The target is an addiction module toxin of the RelE/StbE family, from Pseudomonadota. The site is a largely helical surface that mixes acidic and hydrophobic side chains, with a strand at one edge.

Target sequence: MIVVWLQDALDDLDRNIDYIAERNPSAAVDQDELITDQVSAHANFPEMGRTGRMKTTRELVIQGTAFIAVYRVKKRYKIVEVIRLLHGNQQWP

Starting nanobody, numbered sequentially rather than by an antibody scheme: QVQLVESGGGLVQAGGSLRLSCAASGSVSYIKLMGWYRQAPGKQRDFLAVITRNGVASYADSVKGRFTISRDNAKNTAYLQMNSLKVEDTAVYYCAARLLLYGGRSYWGQGTQVTVSS

A model of the two together, with the target as the first chain:
């Protein structure tokens, strides 16, 4: 399946990467790699994520990070749609 | 499909300055991170600096205060201003970029030599 990042999820990614870079520059690169590589790989098995907090969503815990990707599977279009990228302690909705 | 090309390397006396450039070309939509690394002969590649899409710059302790990373998102180009150069800064300098395309991919340039003479 193809991964599509919605604007809110891109903004979440950018904000989270900015925060990490301010404190630990090499960690920002490593965390970006873990997030995007795992989201991309997950598109091959999108039903393996847990049921999300919102109707029609699922959640992927990004291993080696504090982040959770909130996504939808649009099977008709073969798309995994990333809606948000949340810190594990972050309240959402 | 993405190529990074470094330029601006060369020979410089200790205490001098150089400005490196790294231009990304090809399918370069949404570059998340750009960074600079270096590798001296017989050593591992060292991280130097990274800059986020929003312009947040961060540095390894070894170059903080002497090196400045910047980027021009319209030109898909990163820069490394290197001041107060030391003989120990002699290395091949590599640019790297993290793109969102194709599930998040790292791209590397071929490197540019910087040689600092005493």

All structures and binding effects here are model predictions, not experimental findings. Each design is made from the best so far, called the working design.

## Gly103Phe

The binder's Gly103, in the CDR3 loop, grazes target Thr36, Asp37 and Ser40. Would skipping Gly103Phe mean missing a better binder?

No, predicted binding declines, so the starting nanobody stays. Phenylalanine only brushes Ser40, and contacts this faint do little to explain the decline.

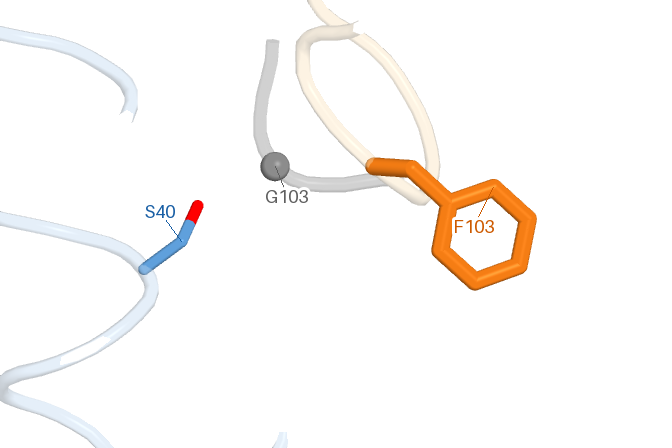
Gly103Phe, with the old residue in gray, the new side chain in orange and target Ser40 in blue. The close-ups each come from a single predicted structure, whose polar contacts are dashed; some don't hold up in repeat predictions, and the text doesn't count them.

## Tyr30Ile and Gly103Gln

In CDR1, Tyr30 rests on target Leu10 and hydrogen-bonds to Asp14, while binder Gly103 makes only glancing contact. Does Tyr30Ile with Gly103Gln reduce binding?

Yes, the model expects a reduction, and neither is kept. Ile30 only skims target Leu10, and Gln103 skims Asp37 and Ser40. Packing on target Ile17 and Glu22 also diminishes. Losing tyrosine's ring and hydroxyl may matter, but the two mutations cannot be separated.

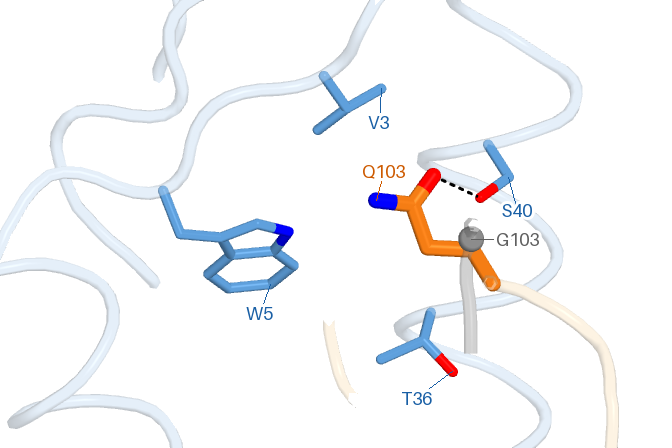
Gly103Gln with target Val3, Trp5, Thr36 and Ser40.

## Tyr30Leu and Thr52Ser

CDR2's Thr52 lies against target Ile17 and Asp18, hydrogen-bonding to the latter, while binder Tyr30 holds Leu10 and Asp14. Does Tyr30Leu with Thr52Ser weaken or strengthen binding?

It greatly weakens predicted binding and is discarded. Leu30 has no lasting contact, and Ser52 merely grazes target Ala21 and Pro25. The nanobody shifts, its Lys32 trading a salt bridge with target Asp32 for bridges to Asp14 and Asp18. The original pair probably helps fix its orientation.

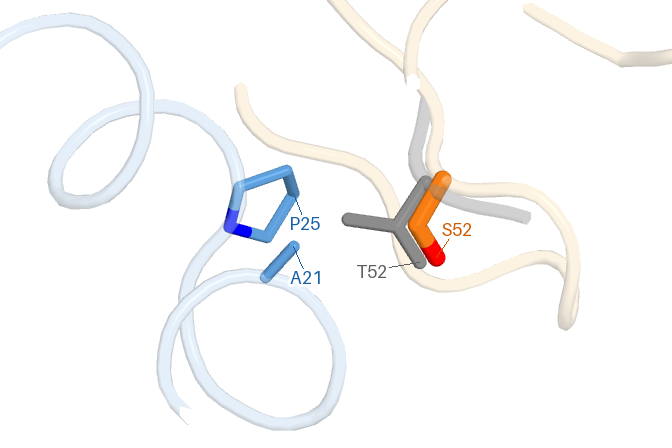
Thr52Ser near target Ala21 and Pro25, with the old binder laid onto the new pose.

## Ser58Gly

CDR2's Ser58 hydrogen-bonds to the backbone of target Ala21 and leans on Pro25. Does Ser58Gly undermine what the working design does well?

No, it improves predicted binding and joins the working design. Glycine only brushes those two residues, so the contacts don't explain the gain. Removing the side chain may let the surfaces settle together more easily.

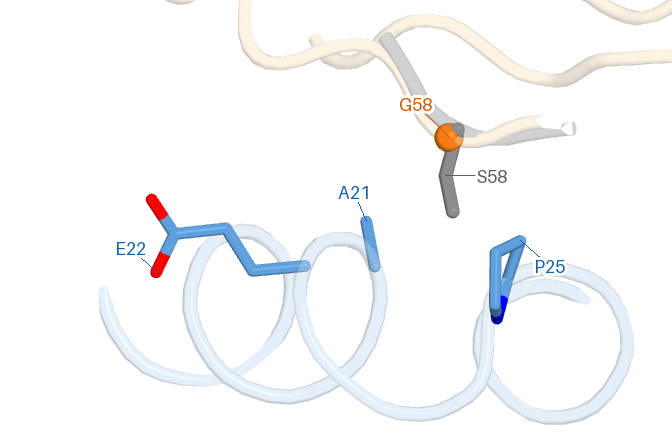
Ser58Gly with target Ala21, Glu22 and Pro25.

## Lys32Tyr

CDR1's Lys32 lies against target Leu13 and Asp32, forming a salt bridge with the latter. In which direction does Lys32Tyr push binding?

Sharply downward in the model, so it is dropped. Tyrosine contacts target Leu13, Asp14, Ile17 and Asp32, hydrogen-bonding to the backbone of the first two. However, the salt bridge goes, as does packing by binder Leu33, Thr52 and Leu100 on Val29, Ile17 and Trp5, respectively. The ring probably wins its contacts by displacing its neighbors.

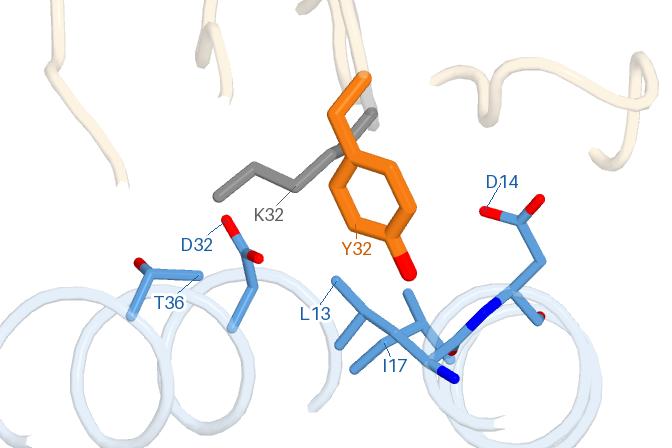
Lys32Tyr with target Leu13, Asp14, Ile17, Asp32 and Thr36.

## Lys32Thr

Binder Lys32 still meets target Leu13 and pairs with Asp32. Would leaving out Lys32Thr mean missing a better binder?

Yes, it is predicted to bind better and is carried forward. Threonine hydrogen-bonds to target Asp32, while binder Leu33 gains contact with Ala28, and Leu100 with Leu13 and Thr36. A short polar side chain seems to satisfy the acid while leaving its neighbors room to pack.

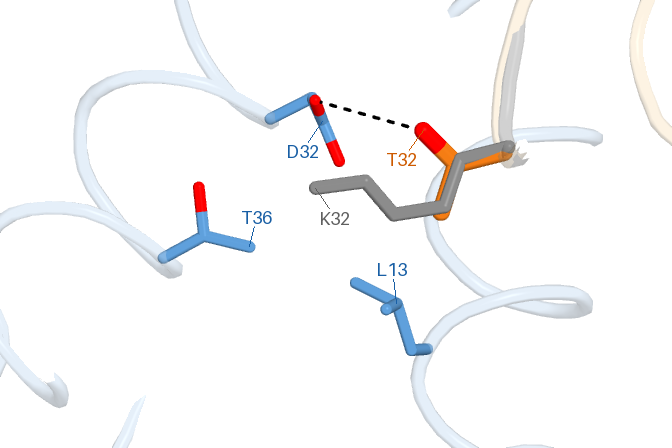
Lys32Thr with target Leu13, Asp32 and Thr36.

## Tyr59Glu

CDR2's Tyr59 just reaches target Pro25. Does Tyr59Glu reduce binding?

No, predicted binding holds, and the working design stands. Glutamate touches Pro25 just as lightly, suggesting a peripheral position. A new salt bridge from binder Arg53 to target Asp14 brings no net gain.

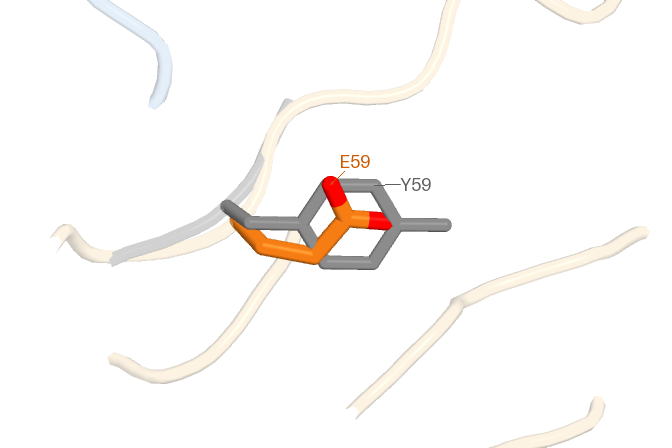
Tyr59Glu, with no target residue close enough to draw.

## Gly104Ser and Arg105Thr

In CDR3, Gly104 skims target Thr36 and Asp37, and Arg105 has no regular partner. Does Gly104Ser with Arg105Thr weaken or strengthen binding?

Neither; computed binding is steady, and the pair is left out. Ser104 hydrogen-bonds to target Thr36, Asp37 and Ser40, while Thr105 stays free. Lost packing on target Ala28 and Leu13 may offset the new bonds.

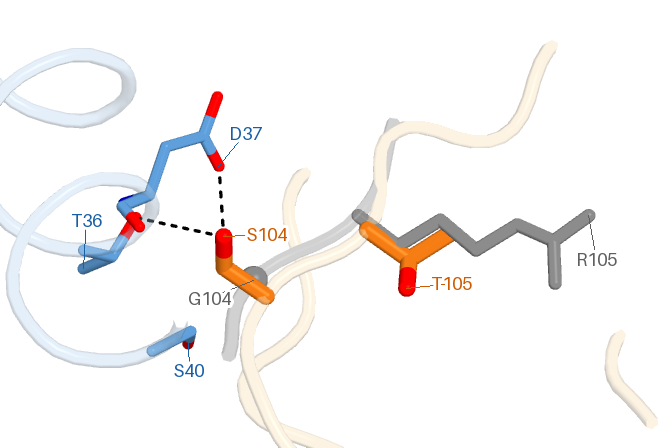
Gly104Ser and Arg105Thr with target Thr36, Asp37 and Ser40.

## Tyr30Ser and Thr32Pro

Binder Tyr30 engages target Leu10 and Asp14, and binder Thr32 bonds to target Asp32. Does Tyr30Ser with Thr32Pro undermine that hold?

Yes, predicted binding falls steeply, and both are rejected. Neither new residue keeps a stable contact. Serine is probably too short to replace tyrosine, and proline cannot donate a hydrogen bond, though each mutation's share is unknown.

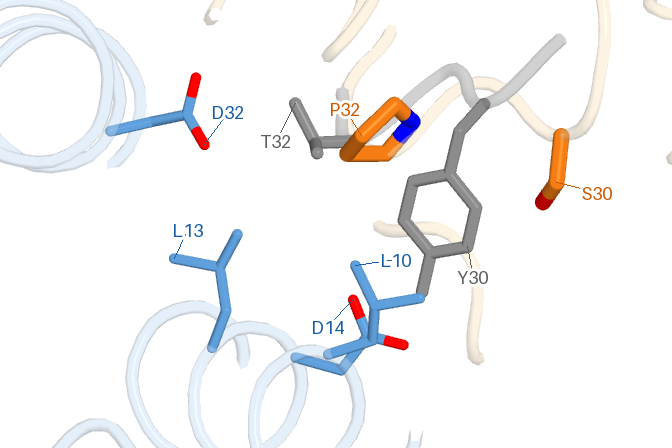
Tyr30Ser and Thr32Pro with target Leu10, Leu13, Asp14 and Asp32.

## Tyr102Glu

CDR3's Tyr102 lightly touches target Ser40. Which way does Tyr102Glu push binding?

Nowhere much in the model, so it is not adopted. Glutamate also just brushes Ser40, suggesting that neither side chain contributes much directly.

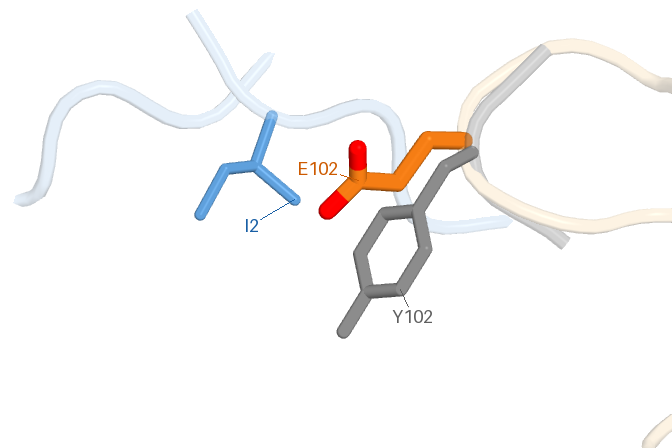
Tyr102Glu with target Ile2.

## Arg98Val and Gly103Trp

CDR3's Arg98 forms salt bridges with target Asp32 and Asp37, lies against Glu33 and hydrogen-bonds to Thr36. Binder Gly103 grazes Thr36, Asp37 and Ser40. Would passing over Arg98Val with Gly103Trp cost us a better binder?

No, expected binding is about the same, so neither is kept. Val98 nestles against target Val29 and Asp32, Trp103 skims Ser40 and Asn44, and binder Thr32 and Tyr37 reach Leu13 and Val29, respectively. Added packing may compensate for the lost salt bridges.

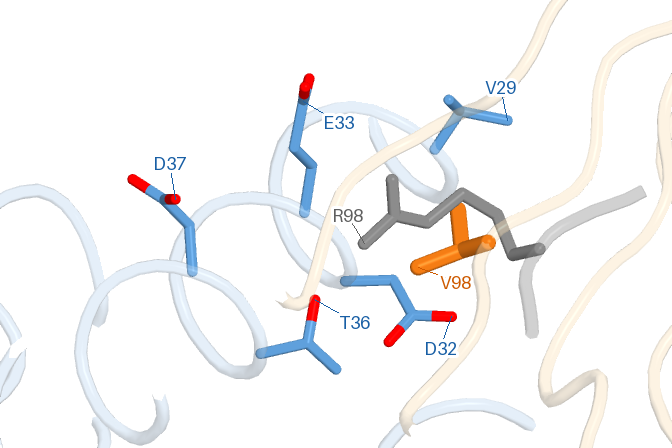
Arg98Val with target Val29, Asp32, Glu33, Thr36 and Asp37.

## Tyr30Arg and Arg98Lys

Binder Tyr30 meets target Leu10 and Asp14, while Arg98 spans target Asp32, Glu33, Thr36 and Asp37. Does Tyr30Arg with Arg98Lys reduce binding?

No, modelled binding holds, leaving the working design unchanged. Arg30 rests on Leu10 and forms a salt bridge with Asp14, while Lys98 pairs only with Glu33. Arginine's long stem and charged tip plausibly cover both of tyrosine's roles.

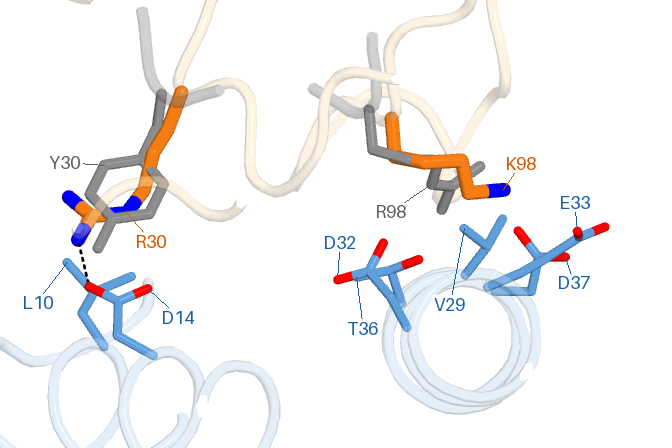
Tyr30Arg and Arg98Lys with target residues including Leu10, Asp14, Asp32 and Glu33.

## Tyr102Asn

Binder Tyr102 has only its faint contact with target Ser40. Does Tyr102Asn weaken or strengthen binding?

Neither, by prediction, so tyrosine stays. Asparagine hydrogen-bonds to the backbone of target Val3, which may simply replace a bond to water.

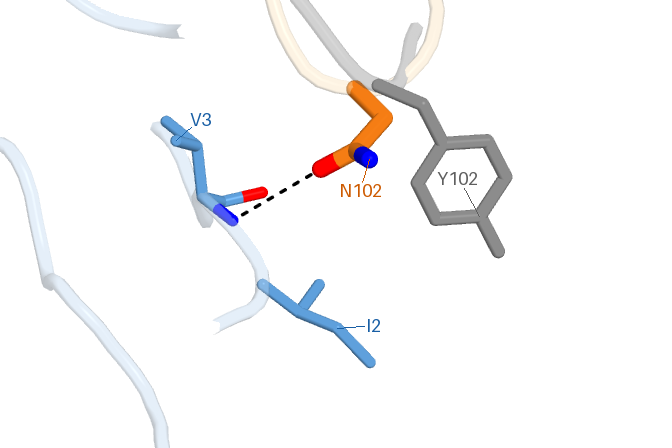
Tyr102Asn with target Ile2 and Val3.

## Val56Ile

CDR2's Val56 sits against target Asp18 and Glu22. Does Val56Ile undermine that fit?

No, it keeps pace in the model, though it is not carried forward. Isoleucine touches the same two residues, and its extra carbon apparently adds little.

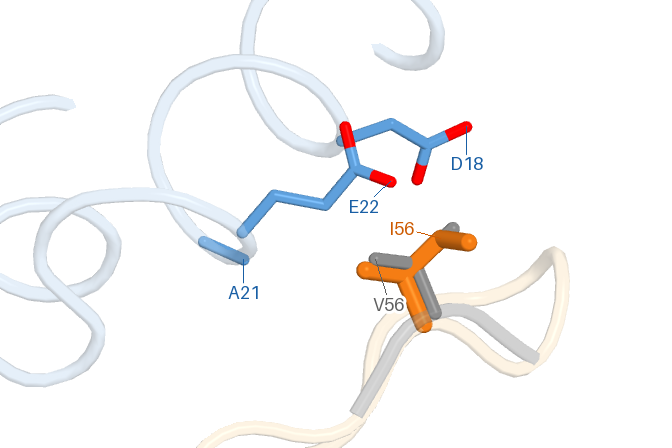
Val56Ile with target Asp18, Ala21 and Glu22.

## Leu100Ile and Tyr102Gly

In CDR3, Leu100 contacts target Trp5, Leu13 and Thr36, and Tyr102 grazes Ser40. In which direction does Leu100Ile with Tyr102Gly push binding?

Upward, the model predicts, and both enter the working design. Ile100 sits on target Trp5 and Leu10, while Gly102 has no lasting contact. Binder Leu101 now reaches Val3, and the backbones of Gly103 and Gly104 hydrogen-bond to Thr36 and Asp37, respectively. The loop seems to seat better, though neither mutation can take sole credit.

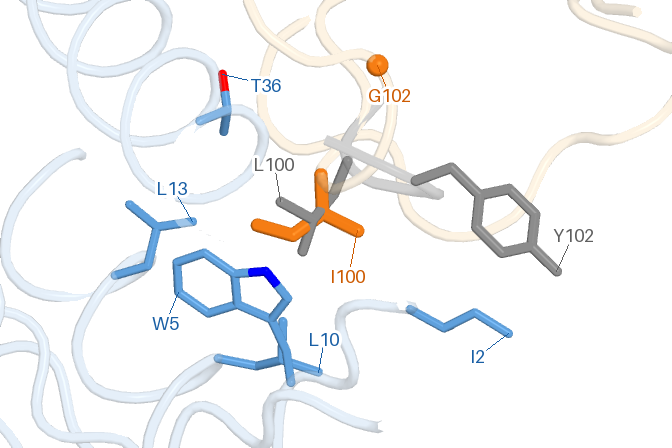
Leu100Ile and Tyr102Gly with target Ile2, Trp5, Leu10, Leu13 and Thr36.

## Gly58Asp and Gly104Lys

Binder Gly58 skims target Ala21 and Pro25, and Gly104's backbone bonds to target Asp37. Would omitting Gly58Asp with Gly104Lys mean missing a better binder?

No, predicted binding is far poorer, and the pair is dropped. The model cannot place this nanobody reliably, so its contacts are unknown. Either glycine may occupy a spot unsuited to a larger, charged residue.

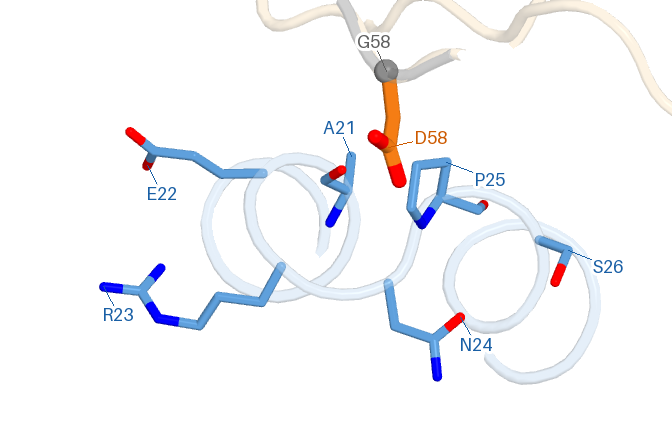
Gly58Asp laid onto the earlier design's pose, beside target Ala21 through Ser26.

## Arg53Met

CDR2's Arg53 leans on target Asp14. Does Arg53Met reduce binding?

Yes, predicted binding drops, so arginine stays. Methionine still meets Asp14, but CDR3 loses its contact with target Val3 and its backbone bonds to Thr36 and Asp37. A positive charge probably suits this acidic patch, though the link to CDR3 is unclear.

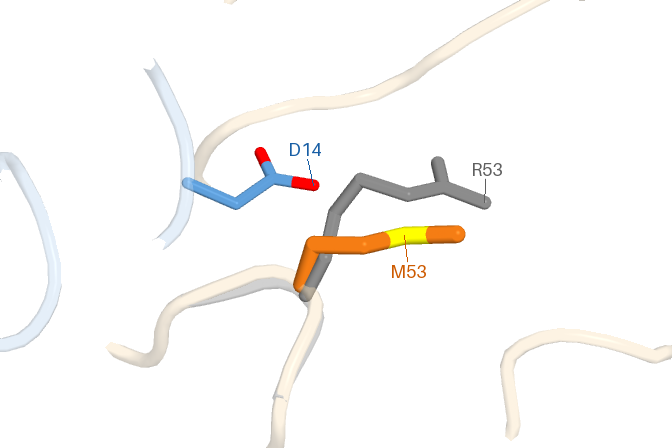
Arg53Met with target Asp14.

## Which design comes out best?

The best carries Lys32Thr, Ser58Gly, Leu100Ile and Tyr102Gly. It is predicted to bind far better than the starting nanobody, with a confidently modelled interface.

Its sequence: QVQLVESGGGLVQAGGSLRLSCAASGSVSYITLMGWYRQAPGKQRDFLAVITRNGVAGYADSVKGRFTISRDNAKNTAYLQMNSLKVEDTAVYYCAARLILGGGRSYWGQGTQVTVSS

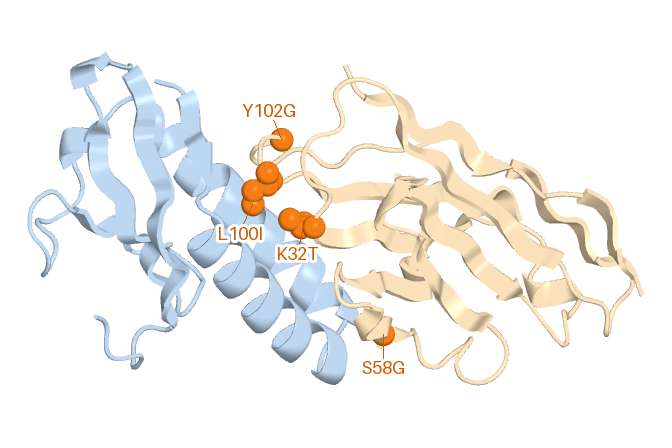
The final complex, with the target pale blue, the binder pale orange and side chains that differ from the start as orange spheres.

## What does this target want from a binder?

The predictions favor hydrogen-bond donors for the target's acids, flanked by hydrophobic packing. In CDR1, position 30 suits a long side chain with a polar tip, such as tyrosine, that reaches target Leu10 and Asp14. Position 32 suits a compact threonine facing target Asp32.

In CDR2, they favor arginine at 53 beside target Asp14 and glycine at 58, with Thr52 and Asn54 bonding to target Asp18. Binder Leu33, Phe47 and Val50, never varied, together cover target Ile17, Pro25 and Val29.

In CDR3, the favored combination is isoleucine at 100, over target Trp5 and Leu10, with glycine at 102, in a loop whose backbone bonds to Thr36 and Asp37. Binder Arg98 pairs with target Asp32 but appears replaceable alongside other mutations.

The predictions argue against tyrosine at binder position 32, methionine at 53, phenylalanine at 103, charging 58 and 104 together, and combinations that strip position 30 of its polar reach. Added hydrogen bonds alone are a poor guide, especially when neighboring packing is lost.